Editing an antibody against a PqqD family protein

The target was a PqqD family protein from an unclassified Rathayibacter: MTTVDPGALDHAVWARSDQLAFVEDDTEAVLLDLLSPFPVPLVLKGTAHAIWRRLEHPSTTVEILAGLADEYGVPREVLEEDVLSFLLQLSTADVVHRLPSR

The starting antibody Fv, numbered sequentially along each chain, was: VH: EVQLVQSGAEVKKPGASVKVSCKASGYTFTDYLISWVRQAPGQRLEWMGYIYPGNGNTKYNEKFTGRVTITRDTSASTAYMELSSLRSEDTAVYYCARNLYELPRKPIIILAYWGQGTLVTVSS VL: DIQMTQSPSSLSASVGDRVTITCRASQDIDYALNWYQQKPGKAPKLLLYYFFKRQSGVPSRFSGSGSGTDYTLTISSLQPEDFATYFCQQSKSLPTTFGGGTKVEIK

In silico complex, binder last:
């Protein structure tokens, strides 16, 4: 792999941080980092909440996309860029983690 | 539509201070980080710090700590940046910029909306 | 602090050319790389964030690739309105830092 594009992350495995508190219902999740000196709640609704639900167990990018594509009745290509960019941002913020290859 | 409108150009002598304002509109002012970024003529952009207007929390680039103070007035939807002990090297265009969004564990600085810039000239 | 190195510092190209600009970080930034366009006398404009994602209103001729320390902005078919200076920025850690820029001139 001499050139890396977004598709190279298809097999990356994502997992929720175990350091966050959260509550959720059918429509939203509210996440809070209790270690932050000035915690700001992150409210996940709609597709963002759906992504969070798919991480109840560690899941690959492809598995998340397949589940969402099936749930929304759309081709995975429609979701691909938004889902990946969201996962990467959550990973930088330590809300989720990209697990080592195993 | 998101707008950030900055105060006008300033000419200062070495040793003085300057305070630049950034008035925000088109969104809920308290919900998004505002960063201050400067650009000396022909030079790269340089991040100075941010404020979270909801609680006034700030973070500064250590390069400027002790000289820069970022504040806000939530009733005026306005952020301010004050730089003290000015030197000729501080001659630059100063921008305010609103973050794309913020996540709970730590801020990710992605500067989605920019003010028009304020030229500060420091000359002896 | 994470240092960002861009190359080339300037380039000249014709309308319709494919243009490639590179950005290297002094350490792994794990895709936390953003791209900005700046025209003379104007504020920067966000083009791409998280290496590949286009901001709203950015034409599809702008694309990003890369990983680790090395990232690339590509303009697939250069247009007259694309001559500008392009900057990368890492958002992996504070202080967020910018590349020195690449000036694209159209001939």
């Amino acid at each position: 792999m001499t050139t890396v594009d977004p598709g190279a992350l298809d097999h990356a495995v994502w997992a929720r941080s175990d350091q966050l508190a959260f509550v959720e219902d059918d429509t939203e999740a509210v996440l809070l980092d209790l270690l932050s000196p000035f915690p700001v709640p992150l409210v996940l609704k709609g597709t963002a909440h759906a992504i969070w639900r798919r991480l109840e167990h560690p899941s690959t990018t492809v598995e998340i996309l397949a589940g969402l594509a099936d749930e929304y009745g759309v081709p995975r290509e429609v979701l691909e860029e938004d889902v990946l960019s969201f996962l990467l941002q959550l990973s930088t913020a330590d809300v989720v983690h990209r697990l080592p290859s195993r | 539509e998101v707008q950030l409108v900055q105060s006008g150009a300033e000419v200062k002598k070495p040793g003085a201070s300057v305070k630049v304002s950034c008035k925000a509109s088109g969104y809920t002012f308290t919900d998004y980080l505002i960063s201050w970024v400067r650009q000396a003529p022909g030079q790269r952009l340089e991040w100075m710090g941010y404020i979270y207007p909801g609680n006034g929390n700030t973070k500064y680039n250590e390069k400027f700590t002790g000289r820069v103070t970022i504040t806000r007035d939530t009733s005026a939807s306005t952020a301010y940046m004050e730089l003290s002990s000015l030197r000729s090297e501080d001659t630059a265009v100063y921008y305010c910029a609103r973050n794309l969004y913020e996540l709970p564990r730590k801020p990710i600085i992605i500067l989605a909306y920019w003010g028009q810039g304020t030229l500060v000239t420091v000359s002896s | 602090d994470i240092q960002m190195t861009q190359s080339p510092s300037s380039l000249s190209a014709s309308v319709g050319d494919r243009v490639t600009i590179t950005c290297r970080a002094s350490q792994d930034i794990d895709y936390a790389l953003n791209w900005y366009q700046q025209k003379p006398g104007k504020a920067p404009k966000l083009l791409l964030y998280y290496f590949f994602k286009r901001q709203s209103g950015v034409p599809s001729r702008f694309s990003g690739s890369g990983s680790g320390t090395d990232y690339t902005l590509t303009i697939s078919s250069l247009q007259p309105e694309d001559f500008a200076t392009y900057f990368c920025q890492q958002s992996k850690s504070l202080p967020t830092t910018f590349g020195g820029g690449t000036k694209v001139e159209i001939k």

All structures here were computed, and every binding outcome is a prediction drawn from them rather than a measurement.

The first trial made VH Leu103Pro + VL Phe51Leu in the starting design, which served as the template, the best design so far. Leu103, in CDR-H3, lay against the target's Leu42, Gln89, Leu90 and Ala93, while Phe51, in CDR-L2, grazed its Val4 and Leu88. The variant was predicted to bind about as tightly, so the template stayed. Pro103 met target Phe38 instead, and Leu51 only brushed Val4. VH Pro104 shifted from target Leu42 to Ala93, suggesting that the loop could trade one nonpolar contact for another.

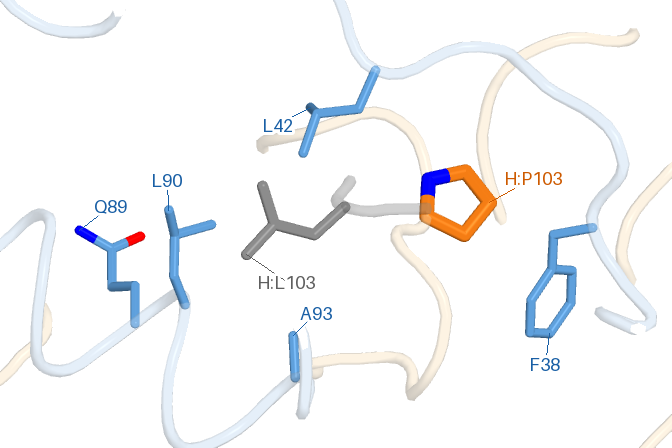
VH Leu103Pro with target Phe38, Leu42, Gln89, Leu90 and Ala93, showing the old side chain in gray, the new one in orange and the target's residues in blue. Only one of the repeated predictions is pictured each time, with dashes for its possible hydrogen bonds; the description keeps to bonds found in a majority of the models.

Next came VH Pro104Ile, at a proline that touched the target's Leu42 and Val95. Predicted binding was essentially unchanged. Ile104 reached Leu42, Gln89 and Ala93, but VH Leu103 lost its hold on the first two, so the isoleucine probably just took over its neighbor's work.

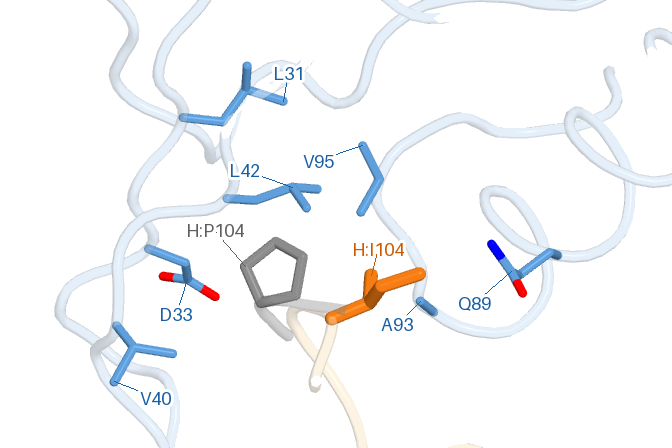
VH Pro104Ile with target Leu42, Gln89, Ala93 and Val95.

The third trial combined VH Arg105Ile + VL Ser91Trp. Arg105 formed a salt bridge with target Asp33, hydrogen-bonded to Ser17 and the backbone of Asp94, and leaned on Ala93. VL Ser91, in CDR-L3, sat just within reach of target Thr92. The pair was predicted to bind much more weakly and was dropped. The complex could not be modeled reliably, and this trial alone could not say which edit was responsible.

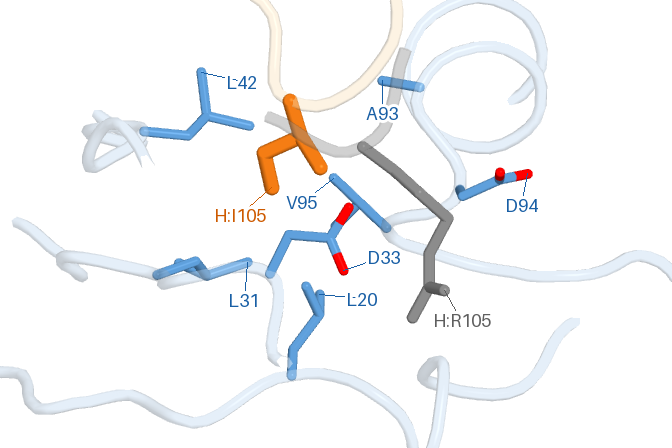
VH Arg105Ile with target Leu20, Asp33, Leu42, Ala93 and Asp94.

VH Pro104Phe put an aromatic ring where the proline met target Leu42 and Val95. This design was predicted to bind much as the template did. Phe104 spread across the target's Leu31, Asp33, Val40 and Leu42, while VH Tyr52 lost target Val40 and VH Lys106 lost a hydrogen bond to the backbone of target Thr92. Gains and losses may have canceled.

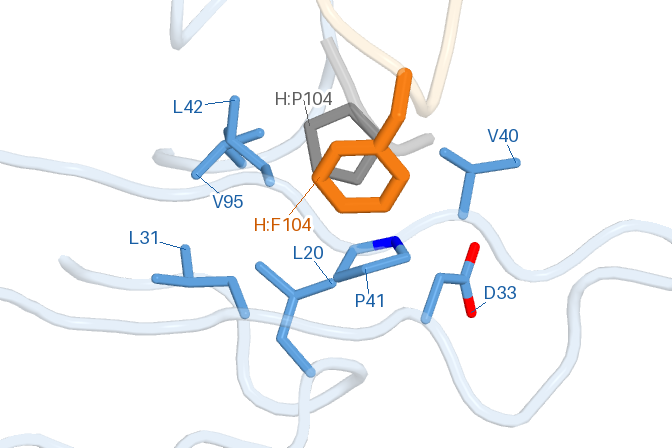
VH Pro104Phe with target Leu31, Asp33, Val40, Leu42 and Val95.

VH Pro104Leu replaced the same proline, beside target Leu42 and Val95, with a flexible aliphatic side chain. Predicted binding held level, and the proline stayed. Like isoleucine, leucine took target Leu42 and Gln89 from VH Leu103 and also touched Ala93. The position seemed to accept varied hydrophobic residues without rewarding extra size.

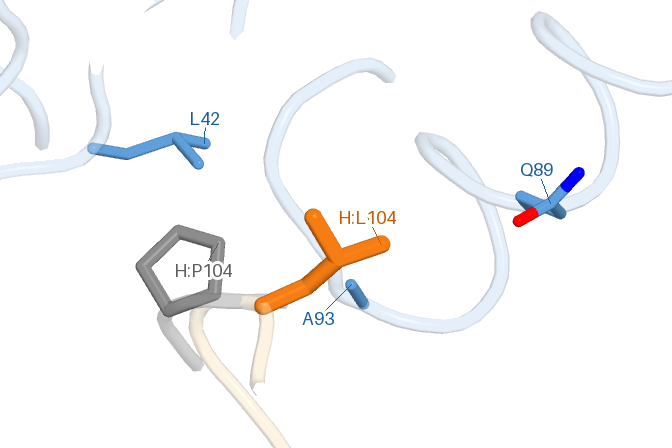
VH Pro104Leu with target Leu42, Gln89 and Ala93, the old binder laid onto the new pose.

The sixth trial paired VH Leu103Gly + VL Phe51Met. The leucine covered target Leu42, Gln89, Leu90 and Ala93, and the phenylalanine had only glancing contact with Val4 and Leu88. The variant was predicted to bind more weakly, and no dependable pose emerged. Glycine offers no side chain and loosens a loop, which might explain why it fared worse than proline had, though the methionine could also have contributed.

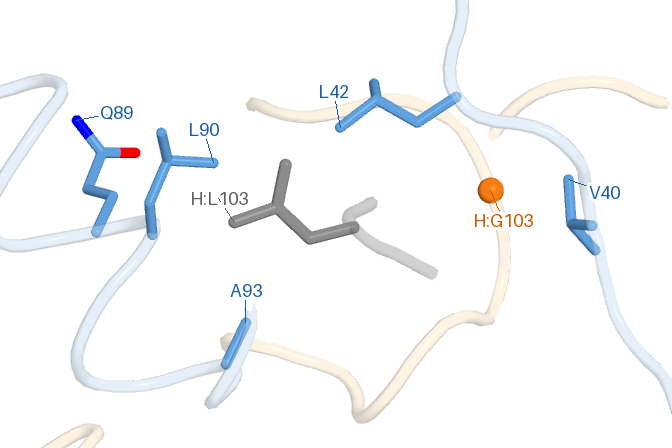
VH Leu103Gly laid onto the earlier design's pose, with target Leu42, Gln89, Leu90 and Ala93.

VH Lys106Met + Ile110His followed, both in CDR-H3. Lys106 rested on the target's helical Thr92 and Ala93 and hydrogen-bonded to the Thr92 backbone, whereas Ile110 skimmed Gln89. Much weaker binding was predicted, with no trustworthy structure to inspect. Methionine lacks lysine's charged, hydrogen-bonding tip, and histidine might have disturbed the base of the loop, but the two effects could not be separated.

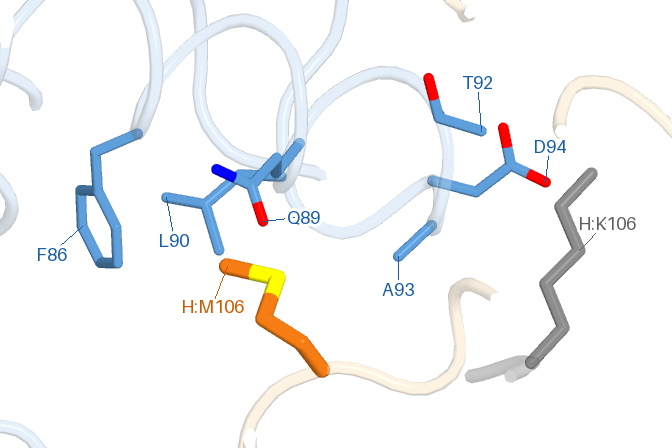
VH Lys106Met laid onto the earlier design's pose, with target Thr92, Ala93 and Asp94.

The eighth trial made VH Tyr101Leu + VL Ser91Glu. Tyr101, in CDR-H3, lay against target Gln89 and hydrogen-bonded to it, and VL Ser91 was at the fringe of target Thr92. The design was predicted to bind more weakly, and its placement was too uncertain to give contacts. Both designs that enlarged VL Ser91 had now lost ground, hinting at limited room there, although neither changed it alone.

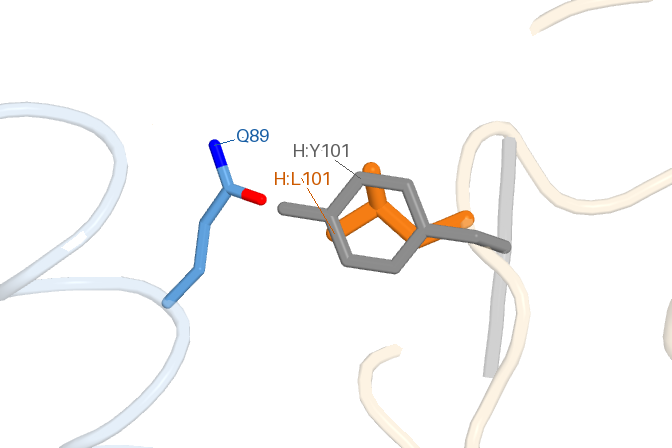
VH Tyr101Leu with target Gln89.

VH Arg105Ile was then tried by itself, removing the salt bridge to target Asp33 and the hydrogen bonds to Ser17 and Asp94. It was predicted to bind more tightly and became the template. Ile105 settled against the target's Leu20 and Leu42. VH Pro104 moved from target Leu42 to Val40, and VL Lys53 gained a salt bridge with target Glu81. Covering these leucines was probably worth more than the arginine's polar bonds, which must compete with water. The result also pointed to VL Ser91Trp as the harmful edit in the third trial.

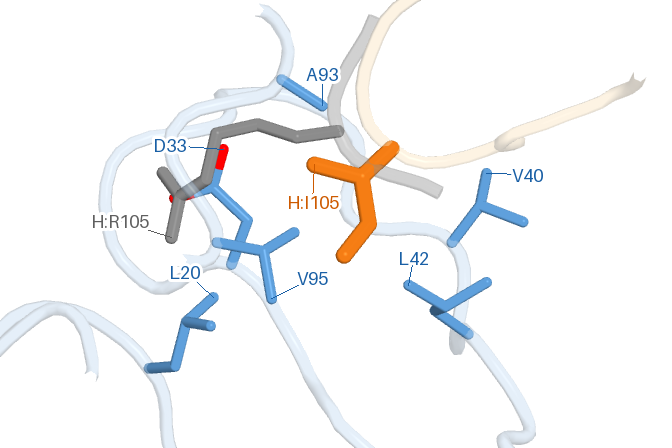
VH Arg105Ile with target Leu20, Asp33 and Leu42, the old binder laid onto the new pose.

On this template, VL Tyr31Asp + Phe52Arg exchanged two aromatic residues for charged ones. Tyr31, in CDR-L1, touched the target's Leu9, Leu88 and Arg98, and Phe52, in CDR-L2, touched its Val4, Pro6, Glu81, Leu84 and Ser85. The variant was predicted to bind far more weakly and could not be placed with confidence. Opposite charges were available nearby on the target, but the rings had covered largely nonpolar surface, which charged groups would be expected to suit poorly.

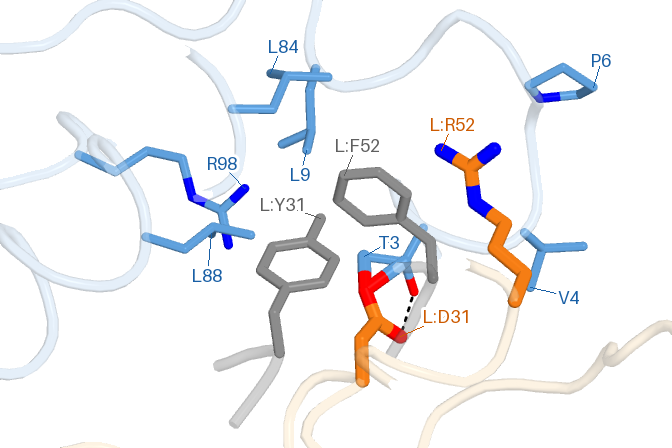
VL Tyr31Asp + Phe52Arg with target Val4, Pro6, Leu9, Leu84, Leu88 and Arg98.

The eleventh trial introduced VH Asn57Ile + Leu103Ile. Asn57, in CDR-H2, had no consistent contact with the target, while Leu103 touched its Leu42, Gln89 and Leu90. Tighter binding was predicted, and both edits were carried forward. Ile57 reached target Phe38, and VH Tyr52 now met Phe38 and Val40. Ile103 lay against target Gln89, Leu90 and Ala93, with VH Pro104 picking up Leu42. Better cover for the hydrophobic loop around Phe38 was a plausible reason, but neither edit could be credited alone.

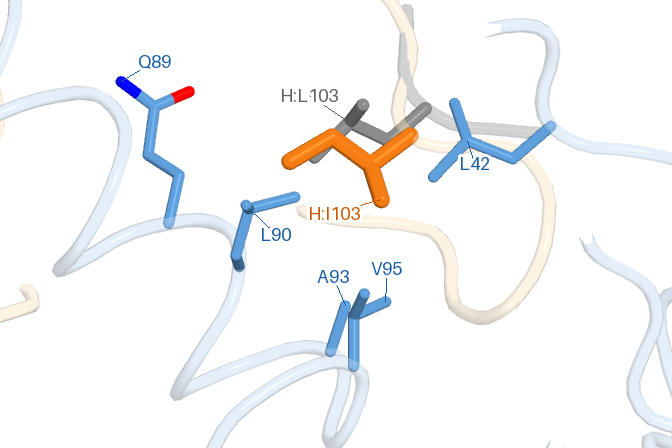
VH Leu103Ile with target Leu42, Gln89, Leu90 and Ala93.

VH Tyr101Asp came next, replacing the ring that leaned on target Gln89 and hydrogen-bonded to it. This design was predicted to bind more tightly and took over as the template. Asp101 made only faint contact with Gln89, so the contacts did not explain the gain. The tyrosine was evidently dispensable here, which added some suspicion to VL Ser91Glu in the eighth trial.

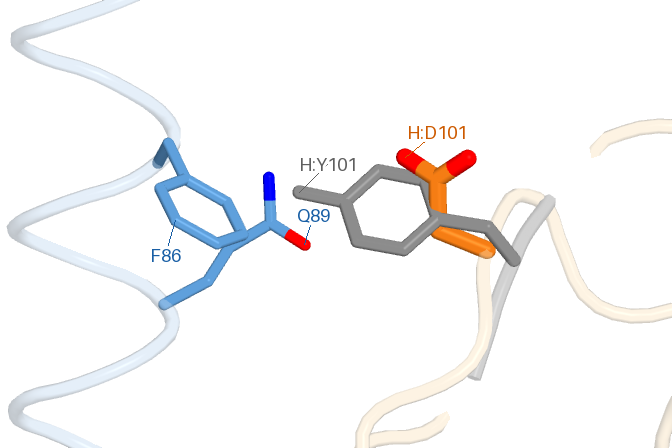
VH Tyr101Asp with target Phe86 and Gln89.

VL Phe52Asn changed the ring lying across target Pro6, Glu81, Leu84 and Ser85. The prediction was for weaker binding, and the phenylalanine stayed. Asn52 merely grazed Glu81, and VH Ile105 lost a backbone hydrogen bond to target Ser36. As the earlier arginine variant had suggested, this helical surface seemed to need a large nonpolar partner.

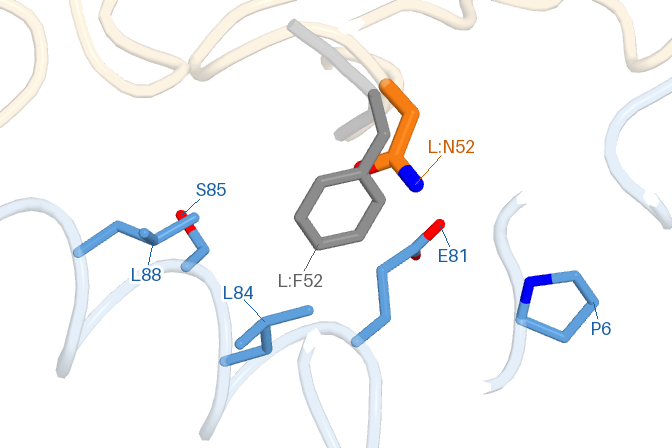
VL Phe52Asn with target Pro6, Glu81, Leu84 and Ser85.

VH Pro104Ile returned in a new setting, with the proline now against target Phe38, Val40 and Leu42. It was predicted to bind neither more tightly nor more weakly, and was not kept. Ile104 held Phe38 and Val40 but let go of Leu42. VH Asp101 gained a hydrogen bond to target Gln89, while VH Ile105 lost its bond to target Ser36. Again the contacts seemed only to be reshuffled.

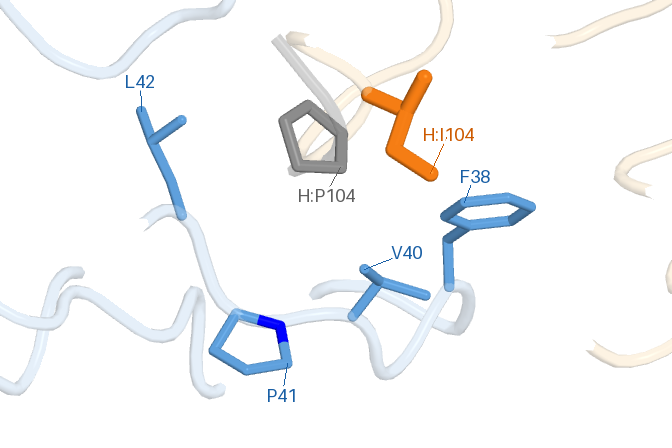
VH Pro104Ile with target Phe38, Val40, Pro41 and Leu42.

The fifteenth trial made VL Asp30Asn + Lys53Arg. Asp30 had a salt bridge with target Arg98, and Lys53 bridged to target Glu81 and Asp82 while touching Ser85. Predicted binding stayed about the same, so the template was retained. Asn30 hydrogen-bonded to the target's Ser91 and Arg98. Arg53 kept the lysine's salt bridges and added hydrogen bonds to Ser85 and the Glu81 backbone, but VL Tyr50 lost its bond to target Thr92. These polar exchanges probably balanced out.

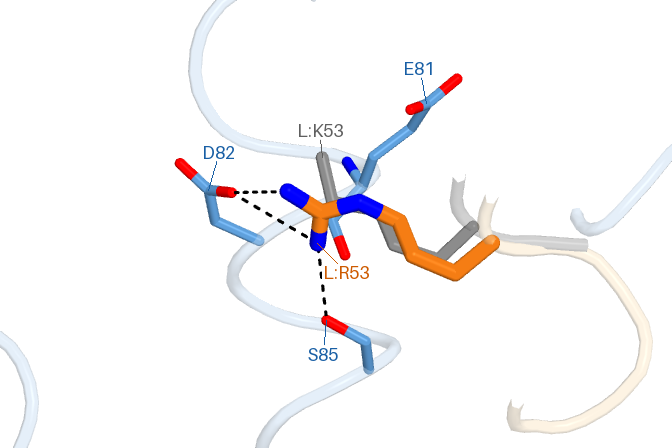
VL Lys53Arg with target Glu81, Asp82 and Ser85.

The best design overall came from the twelfth trial and carried VH Asn57Ile + Tyr101Asp + Leu103Ile + Arg105Ile, with VL unchanged. It was predicted to bind far more tightly than the starting design, with moderate confidence in the modeled interface.

Its sequence was: VH: EVQLVQSGAEVKKPGASVKVSCKASGYTFTDYLISWVRQAPGQRLEWMGYIYPGNGITKYNEKFTGRVTITRDTSASTAYMELSSLRSEDTAVYYCARNLDEIPIKPIIILAYWGQGTLVTVSS VL: DIQMTQSPSSLSASVGDRVTITCRASQDIDYALNWYQQKPGKAPKLLLYYFFKRQSGVPSRFSGSGSGTDYTLTISSLQPEDFATYFCQQSKSLPTTFGGGTKVEIK

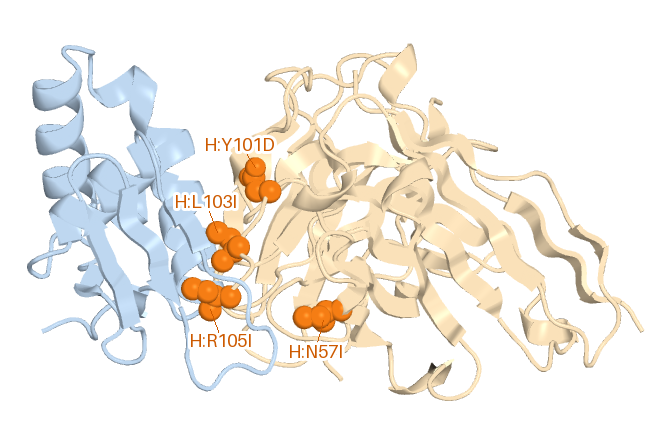
The whole final complex, with the target in pale blue, the binder in pale orange and the side chains that differ from the start as orange spheres.

Against this target, the predictions favored hydrophobic cover in two places. On the heavy-chain side, VH Ile105 lay among the target's Leu20, Leu31 and Leu42 and outdid a salt-bridging arginine. VH Tyr52, Ile57, Pro104 and Pro107 gathered around target Phe38, and larger residues at VH 104 added nothing. On the light-chain side, the aromatic VL Tyr31, Tyr50 and Phe52 covered the helical surface around target Pro6, Leu9, Leu84 and Leu88, with the clearest evidence for Phe52.

Between those patches, the favored design held the target's Gln89, Thr92 and Ala93 with VH Ile103, Lys106 and Ile108, and had aspartate rather than tyrosine at VH 101. Complementary charges lined the edges: VH Lys106 by target Asp94, VL Lys53 or arginine by Glu81 and Asp82, and VL Asp30 by Arg98, where asparagine also appeared tolerable. The predictions argued against polar replacements for VL Phe52 and against bulk at VL 91. Less firmly, since they came only in pairs, they cautioned against VH Leu103Gly, VH Lys106Met, VH Ile110His and VL Tyr31Asp.